Target, a DUF5050 domain-containing protein from Lachnospiraceae: MDALILTSKISFDGENIFYKNRQSVLTRYNVSRGETTLYENIIARDFCMDEQSIYYVSRTDGGGVYSCDKDGNNKKLIGNVPAMSVTCDADNIYVLAGESGKEIVFSKSGW

Starting minibinder, 75 residues: MESEDEIEDMYELVQILVEGFKINPDQAEIFVIVGEPLKKVAKKKPEKDKYFSKEYKIMIKILEKIIKAAKEFLD

Predicted starting complex, target first:
């Protein structure tokens, strides 16, 4: 039984619900305005978030791991690694590498 | 026209919630946290669109079932 939902497809920050649509495009739904916004340049295998950032595994560009702000701006490459999943806690970003199944840890403080 | 786009967006999101809960019911908290505000938005929309009234009611029932199941999981 896979109970590891830290690679969760759904997040909520009190204003927007963040998820991948059926085409794997990162999407947010604003609950007060009833408005959907697509992150048209973020086609993700997986994503997670903290208060300030979105971390995602890209389905394009060879499957690299990226961060951006919650509007999808200031994109940064975290790791050029083919990954299957991403999650985070207060200090670190955890990536499951697709070829090896190994967990790779990136420190939030080191970037 | 905006009303129809909003309804289709909500259907997709509800379907994603259904699929997410089936995959990992252990994270029931997120489905309550997301489901409750979505349900409130859905119930506030006017019933002017009789074409979508029946399917819209089914969507709300599905959402209510997920929220209820998730709350029971948390207890």
């Amino acid at each position: 039984m896979d109970a590891l939902i830290l690679t969760s497809k759904i997040s909520f920050d009190g204003e927007n619900i963040f998820y991948k649509n059926r085409q794997s495009v990162l999407t947010r739904y604003n609950v007060s305005r009833g408005e959907t916004t697509l992150y048209e340049n973020i086609i993700a295998r997986d994503f997670c978030m903290d208060e300030q950032s979105i971390y995602y595994v890209s389905r394009t560009d060879g499957g690299g791991v990226y961060s951006c702000d919650k509007d999808g701006n200031n994109k940064k490459l975290i790791g050029n690694v083919p990954a299957m999943s991403v999650t985070c806690d207060a200090d670190n970003i955890y990536v499951l590498a697709g070829e090896s199944g190994k967990e790779i840890v990136f420190s939030k403080s080191g970037w | 026209m905006e009303s129809e786009d909003e309804i289709e967006d909500m259907y997709e999101l509800v379907q994603i919630l259904v699929e997410g809960f089936k995959i990992n019911p252990d994270q029931a908290e997120i489905f309550v946290i997301v489901g409750e505000p979505l349900k409130k938005v859905a119930k506030k929309k006017p019933e002017k669109d009789k074409y979508f009234s029946k399917e819209y009611k089914i969507m709300i029932k599905i959402l209510e079932k997920i929220i209820k199941a998730a709350k029971e999981f948390l207890d």

All structures were computed, and the effect of each mutation was inferred from the predicted interface rather than measured.

The first candidate, p.Glu19Asn, was predicted to bind the target worse than the starting design. Binder Glu19, on helix 1, had formed a salt bridge with target Arg22. Asparagine is shorter and uncharged, so losing that pairing was the likely cost. The variant could not be placed reliably, and the starting design remained the incumbent.

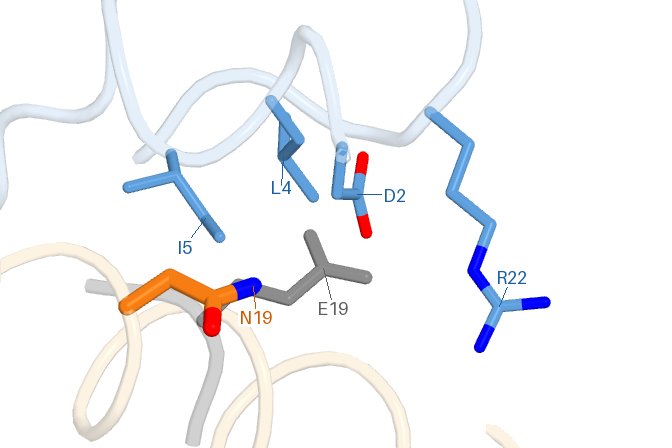
p.Glu19Asn with target Arg22, Asp2, Leu4 and Ile5, showing the old side chain in gray, the new one in orange and target residues in blue. Each close-up shows one of several predicted models, with close polar atoms joined by dashes; the discussion ignores those that don't recur across predictions.

For p.Glu6Ile/p.Asp9Leu/p.Gln27Tyr, predicted affinity went down. On helix 1, binder Asp9 had hydrogen-bonded to target Thr36, which a leucine side chain cannot do. Binder Glu6 had only grazed target Arg33 and Gly34, as loop residue Gln27 had target Leu6 and Ser8. No dependable pose emerged, and the three effects could not be separated.

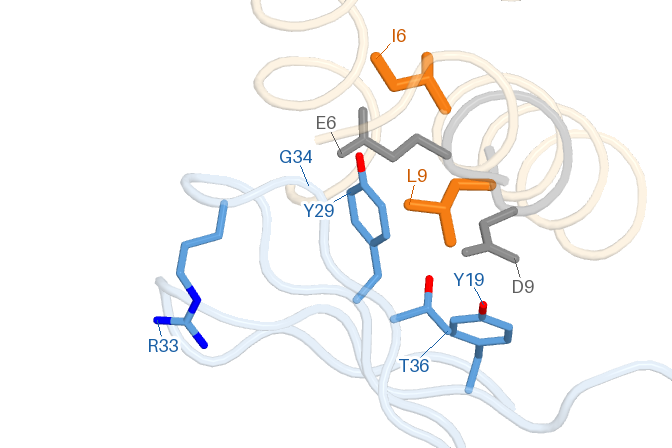
p.Asp9Leu and p.Glu6Ile, overlaid on the incumbent's pose, with target Tyr29, Arg33, Gly34 and Thr36.

In this binder, p.Leu13Tyr was predicted to reduce binding. Binder Leu13 had nestled from helix 1 against Ile17, Tyr19 and Tyr29 on the target's strands. A rigid ring with a hydroxyl probably fitted this hydrophobic patch less well than leucine, although the complex was too uncertain to show how.

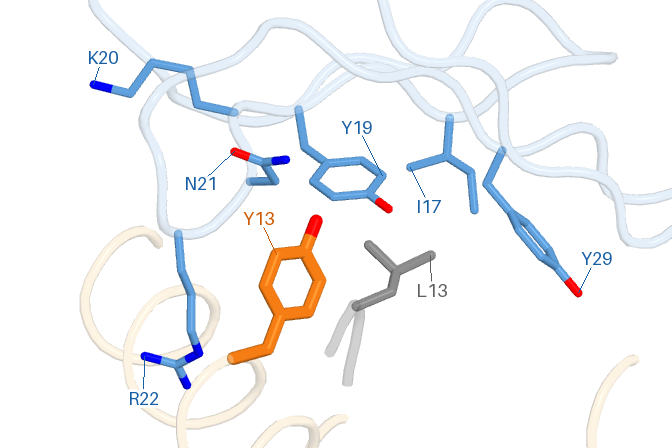
p.Leu13Tyr, overlaid on the incumbent's pose, with target Ile17, Tyr19 and Tyr29.

Together, p.Glu19Gly/p.Ile33Leu/p.Leu38Ile made the binder a poorer partner in the prediction, with no settled pose. Glycine removed the charge that paired with target Arg22 and also tends to loosen helices. The two helix 2 mutations moved the side-chain branch where binder Ile33 had met target Phe12 and binder Leu38 had met target Tyr29. Any of these could have contributed.

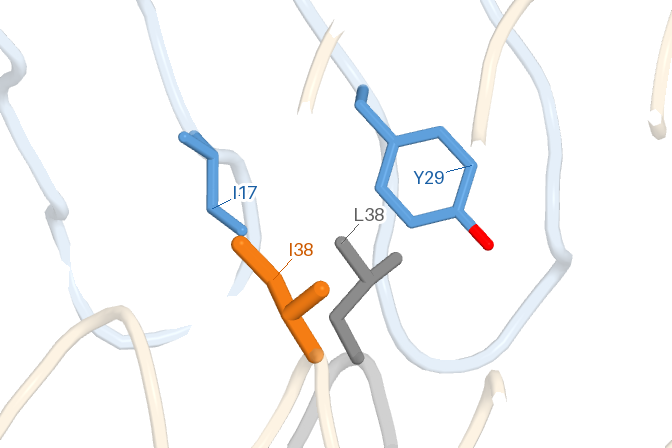
p.Leu38Ile with target Ile17 and Tyr29.

With p.Glu12Ala/p.Leu13Phe/p.Asn24Lys, predicted affinity fell sharply. Binder Glu12, on helix 1, had hydrogen-bonded to the backbone of target Arg22, a bond unavailable to alanine's methyl group. Phenylalanine put another ring at binder position 13, while loop residue Asn24 had only brushed target Ala3, Leu4 and Ile5. The docking was unresolved, and no single cause could be assigned.

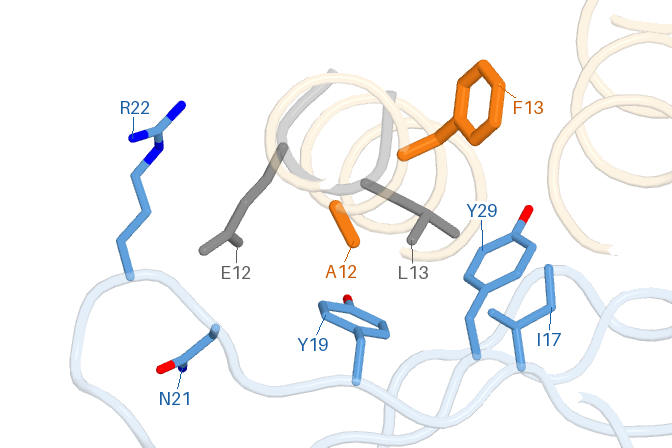
p.Leu13Phe and p.Glu12Ala, overlaid on the incumbent's pose, with target Ile17, Tyr19, Arg22 and Tyr29.

On its own, p.Gln27His reduced predicted binding and left the binder's placement uncertain. Binder Gln27 had made only glancing contact from its loop with target Leu6 and Ser8. The loop may have preferred a flexible amide to a ring, but the contacts did not explain the loss.

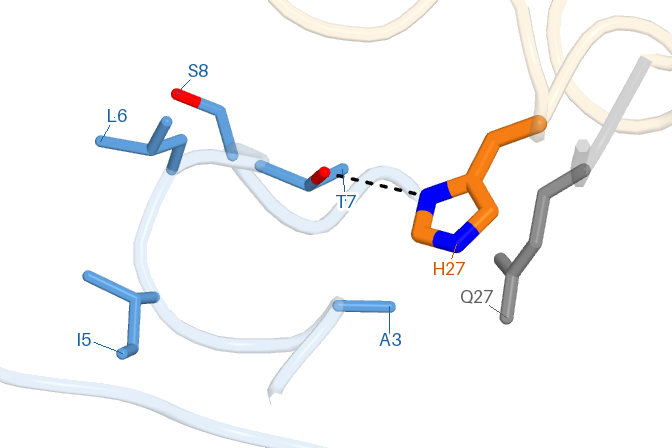
p.Gln27His with target Ile5, Leu6, Thr7 and Ser8.

The candidate p.Asp9Glu/p.Glu19Tyr/p.Asn24Thr was expected to bind far worse, and yielded no reliable pose. It lengthened the acid facing target Thr36, removed the charge facing target Arg22 and altered the loop beside the target's N-terminus. All three replacements for binder Glu19 had been uncharged and had appeared in weaker candidates, though only asparagine was tested alone.

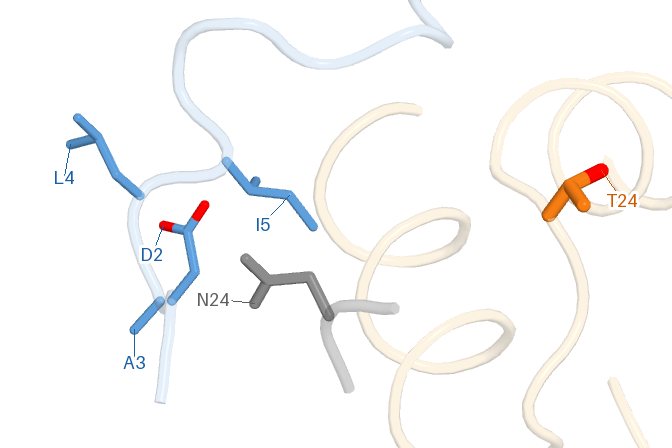
p.Asn24Thr, overlaid on the incumbent's pose, with target Asp2, Ala3, Leu4 and Ile5.

For p.Ile30Leu, predicted affinity rose sharply. Binder Ile30, on helix 2, had scarcely reached target Ile10, whereas leucine packed against it. Leucine branches one carbon farther from the backbone, which plausibly put its bulk where the target could meet it. Elsewhere, binder Pro37 gained contact with target Val31, and binder Asp9 lost its hydrogen bond to target Thr36. This candidate became the incumbent.

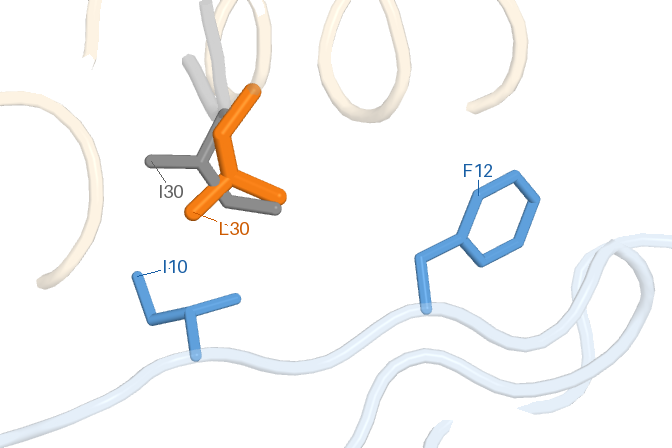
p.Ile30Leu with target Ile10 and Phe12.

In the new incumbent, p.Glu12Gln/p.Leu13Ile/p.Ile23Leu greatly reduced predicted binding. Binder Gln12 still touched target Asn21 and Arg22 and added Tyr19, but lacked the backbone hydrogen bond. Binder Ile13 kept leucine's three partners, while Leu23, on helix 1, loosened the contact with target Ile5.

The pose also shifted. Helix 1 gained a contact from Glu6 to target Gly34 and hydrogen bonds from Asp9 and Gln15 to target Thr36 and Arg22, respectively. On helix 2, Pro37 and Leu38 lost their packing with target Val31 and Tyr29. The new contacts apparently did not make up for those lost.

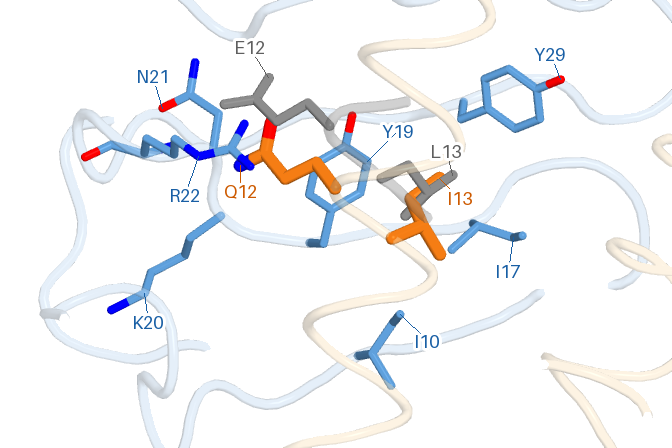
p.Leu13Ile and p.Glu12Gln with target Ile17, Tyr19, Asn21, Arg22 and Tyr29.

The mutation p.Ile23Gln made the binder engage the target less well in the prediction. Binder Ile23 had rested against target Ile5, and glutamine lay against Leu6 instead. Contact survived, but a polar amide was probably a poorer match for these aliphatic side chains.

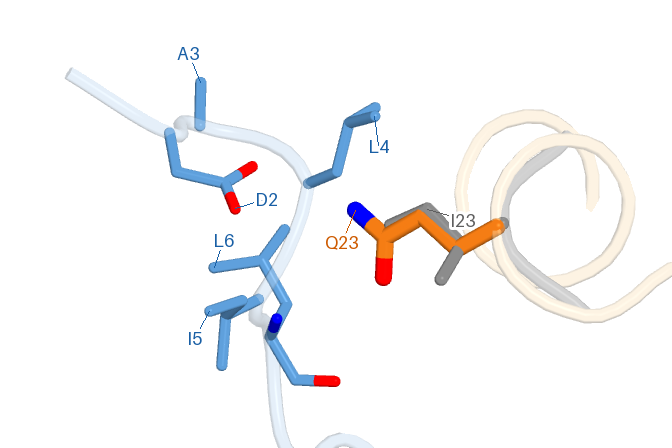
p.Ile23Gln with target Leu4, Ile5 and Leu6.

For p.Glu12Pro/p.Leu13Phe/p.Leu38Met, computed affinity dropped steeply, and no clear binding mode remained. Proline removed the side chain bonded to target Arg22 and could have distorted helix 1. The other mutations replaced both binder leucines that had packed against target Ile17 and Tyr29. Their individual costs were unknown.

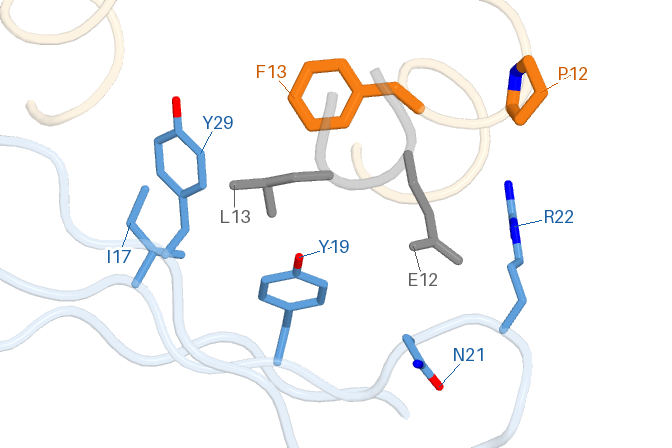
p.Leu13Phe and p.Glu12Pro, overlaid on the incumbent's pose, with target Ile17, Tyr19, Arg22 and Tyr29.

In this binder, p.Gln15Leu was predicted to weaken binding substantially, with no trustworthy pose. Binder Gln15, on helix 1, had been only at the fringe of target Arg22. A polar group may have suited that charged neighbor better, but so faint a contact did not account for so large an effect.

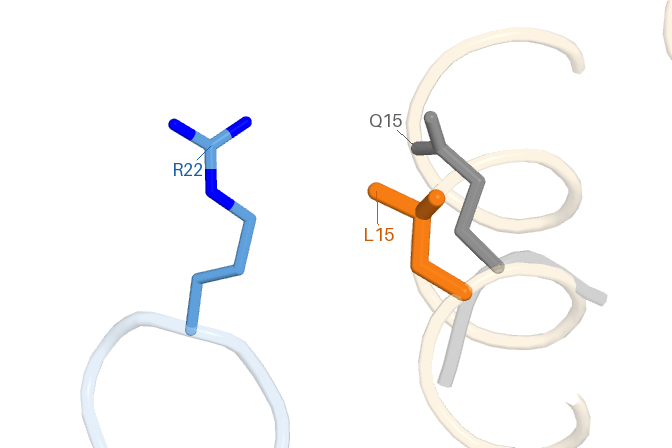
p.Gln15Leu with target Arg22.

The candidate p.Ile16Val was modelled as binding much worse. Binder Ile16, on helix 1, had leaned on target Tyr19. Valine kept that contact and added target Ile10, and the bond from binder Asp9 to target Thr36 returned. The contacts therefore did not explain the decline, although a side chain one carbon smaller may have filled the space less snugly.

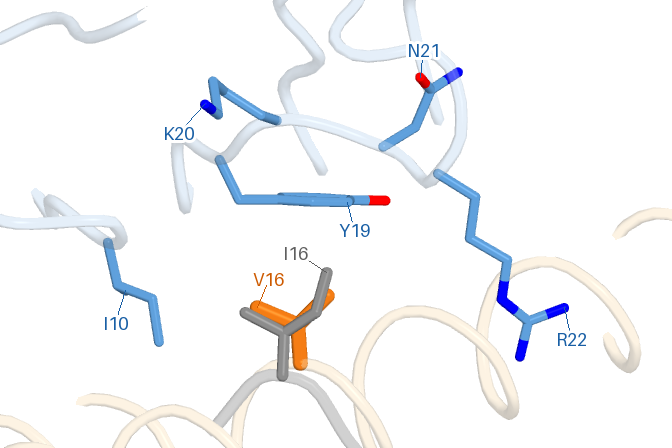
p.Ile16Val with target Ile10 and Tyr19.

With p.Asp9Glu/p.Leu13Arg/p.Leu30Met, predicted affinity went down markedly, and the binder had no well-defined placement. Arginine brought a charge to the patch of target Ile17, Tyr19 and Tyr29, where burial would probably be costly. The candidate also lengthened the acid beside target Thr36 and gave up the leucine against target Ile10, so arginine could not be singled out.

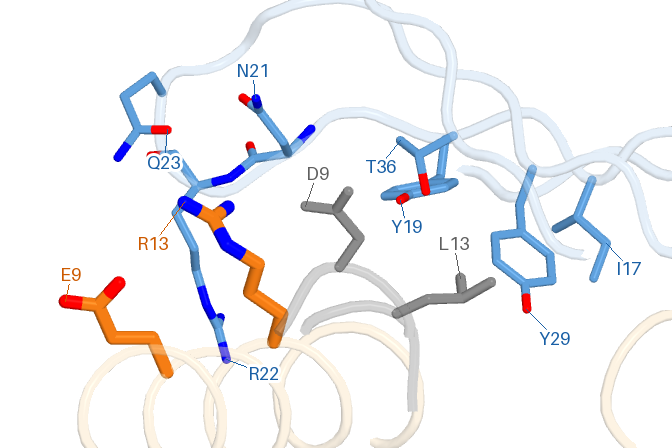
p.Leu13Arg and p.Asp9Glu, overlaid on the incumbent's pose, with target Ile17, Tyr19, Tyr29 and Thr36.

Combined, p.Gly20Ser/p.Pro37Ala/p.Ala70Ser boosted predicted binding. Binder Gly20, on helix 1, had lacked a consistent partner, whereas serine hydrogen-bonded to the backbone of target Ser8 and packed against Ile10. Binder Ala37 touched target Phe12 and Val31 more lightly than proline had, but may have made helix 2 more regular. Position 70, on helix 3, had no regular target contact before or after. No mutation could be credited alone, and all three entered the incumbent.

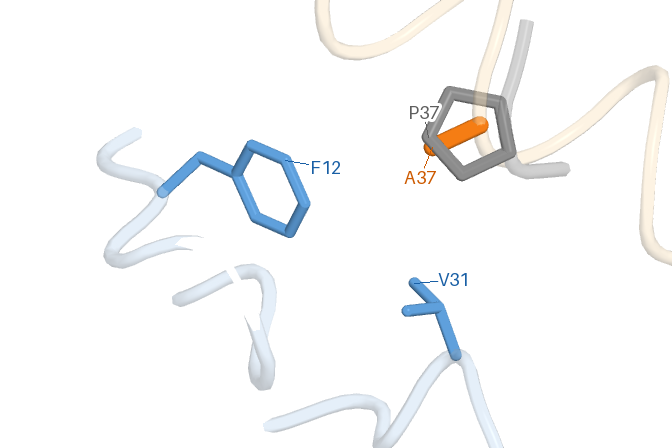
p.Pro37Ala with target Phe12 and Val31.

The candidate p.Phe31Tyr/p.Val41Thr/p.Phe52Tyr was predicted to bind the target better. Binder Val41, on helix 2, had packed against target Val31. Threonine, similar in shape but bearing a hydroxyl, hydrogen-bonded to that residue's backbone and packed against target Tyr29. Binder positions 31, on helix 2, and 52, in a loop, made no sustained target contact with either ring. The new bond was a plausible source of the gain, but was not tested separately. All three mutations were carried forward.

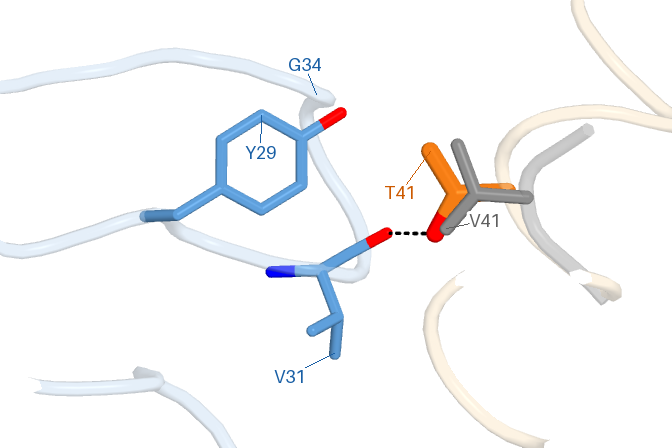
p.Val41Thr with target Tyr29, Val31 and Gly34.

For p.Leu13Met, predicted affinity went down sharply. Methionine met the same target residues as leucine: Ile17, Tyr19 and Tyr29. On helix 2, binder Tyr31 gained contact with target Ile10, but Ala37 lost target Phe12 and Thr41 lost target Tyr29. Leucine's particular shape, beyond its hydrophobicity, seemed to help both helices sit properly.

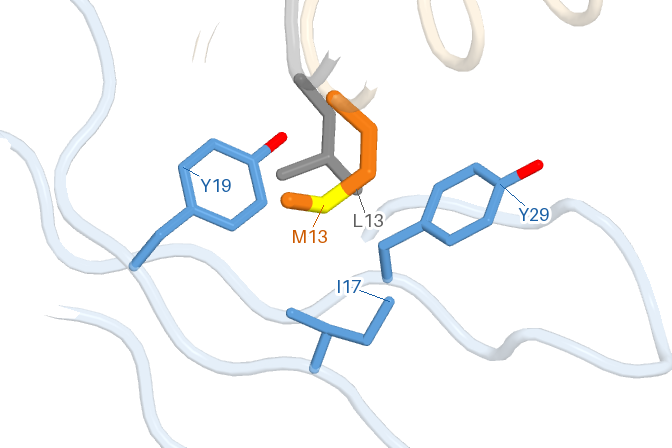
p.Leu13Met with target Ile17, Tyr19 and Tyr29.

In this binder, p.Glu12Ala/p.Ile23Val/p.Gln27His lowered predicted binding. Binder Ala12 lost both the hydrogen bond and the packing with target Arg22, Val23 touched target Ile5 in place of Leu6, and His27 lost the light contact with target Ser8. Histidine had been unfavorable alone in the starting design, but its share here was unknown. The incumbent stayed.

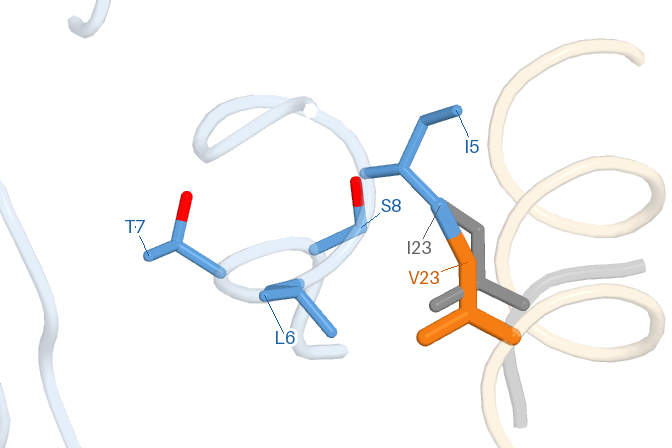
p.Ile23Val with target Ile5, Leu6, Thr7 and Ser8.

The best design overall carried p.Gly20Ser/p.Ile30Leu/p.Phe31Tyr/p.Pro37Ala/p.Val41Thr/p.Phe52Tyr/p.Ala70Ser. It was predicted to bind far better than the start, with a confidently modelled interface.

Final sequence: MESEDEIEDMYELVQILVESFKINPDQAELYVIVGEALKKTAKKKPEKDKYYSKEYKIMIKILEKIIKASKEFLD

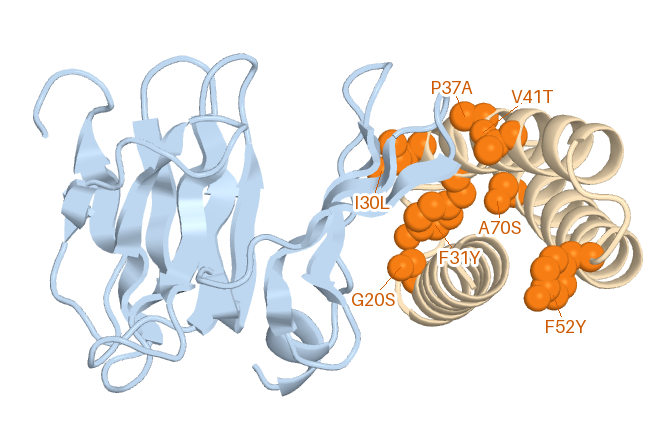
The final complex, with the target in pale blue, the binder in pale orange and side chains that differ from the start as orange spheres.

The predictions favored closely fitted aliphatic side chains against the target's hydrophobic surface. On binder helix 1, Leu13 met target Ile17, Tyr19 and Tyr29, supported by Met10 against Tyr29, Ile16 against Tyr19 and Ile23 against Leu6. On helix 2, Leu30 against target Ile10 gave the only gain traced to a single mutation. Binder Ile33, Val34 and Ala37 covered target Phe12, while binder Leu38 met target Ile17 and Tyr29.

Around this core, the predictions favored polar partners: binder Glu19 for the charge of target Arg22, Glu12 for its backbone, and Thr41 for the backbone of target Val31. Binder Asp9 bonded to target Thr36 in the final complex, although that bond did not track with outcome. Small residues at binder positions 20 and 37 belonged to an improved combination, but the Ser20 contacts were not among those defining the final interface.

The changes to avoid, by these predictions, were replacing binder Leu13, even with methionine, shortening Ile16, removing the charge at 19 and putting a polar amide at 23. Every candidate that replaced Glu12 also fared worse, always with other mutations present. Even the lightly engaged Gln15 and Gln27 were better kept, since leucine and histidine, respectively, weakened predicted binding.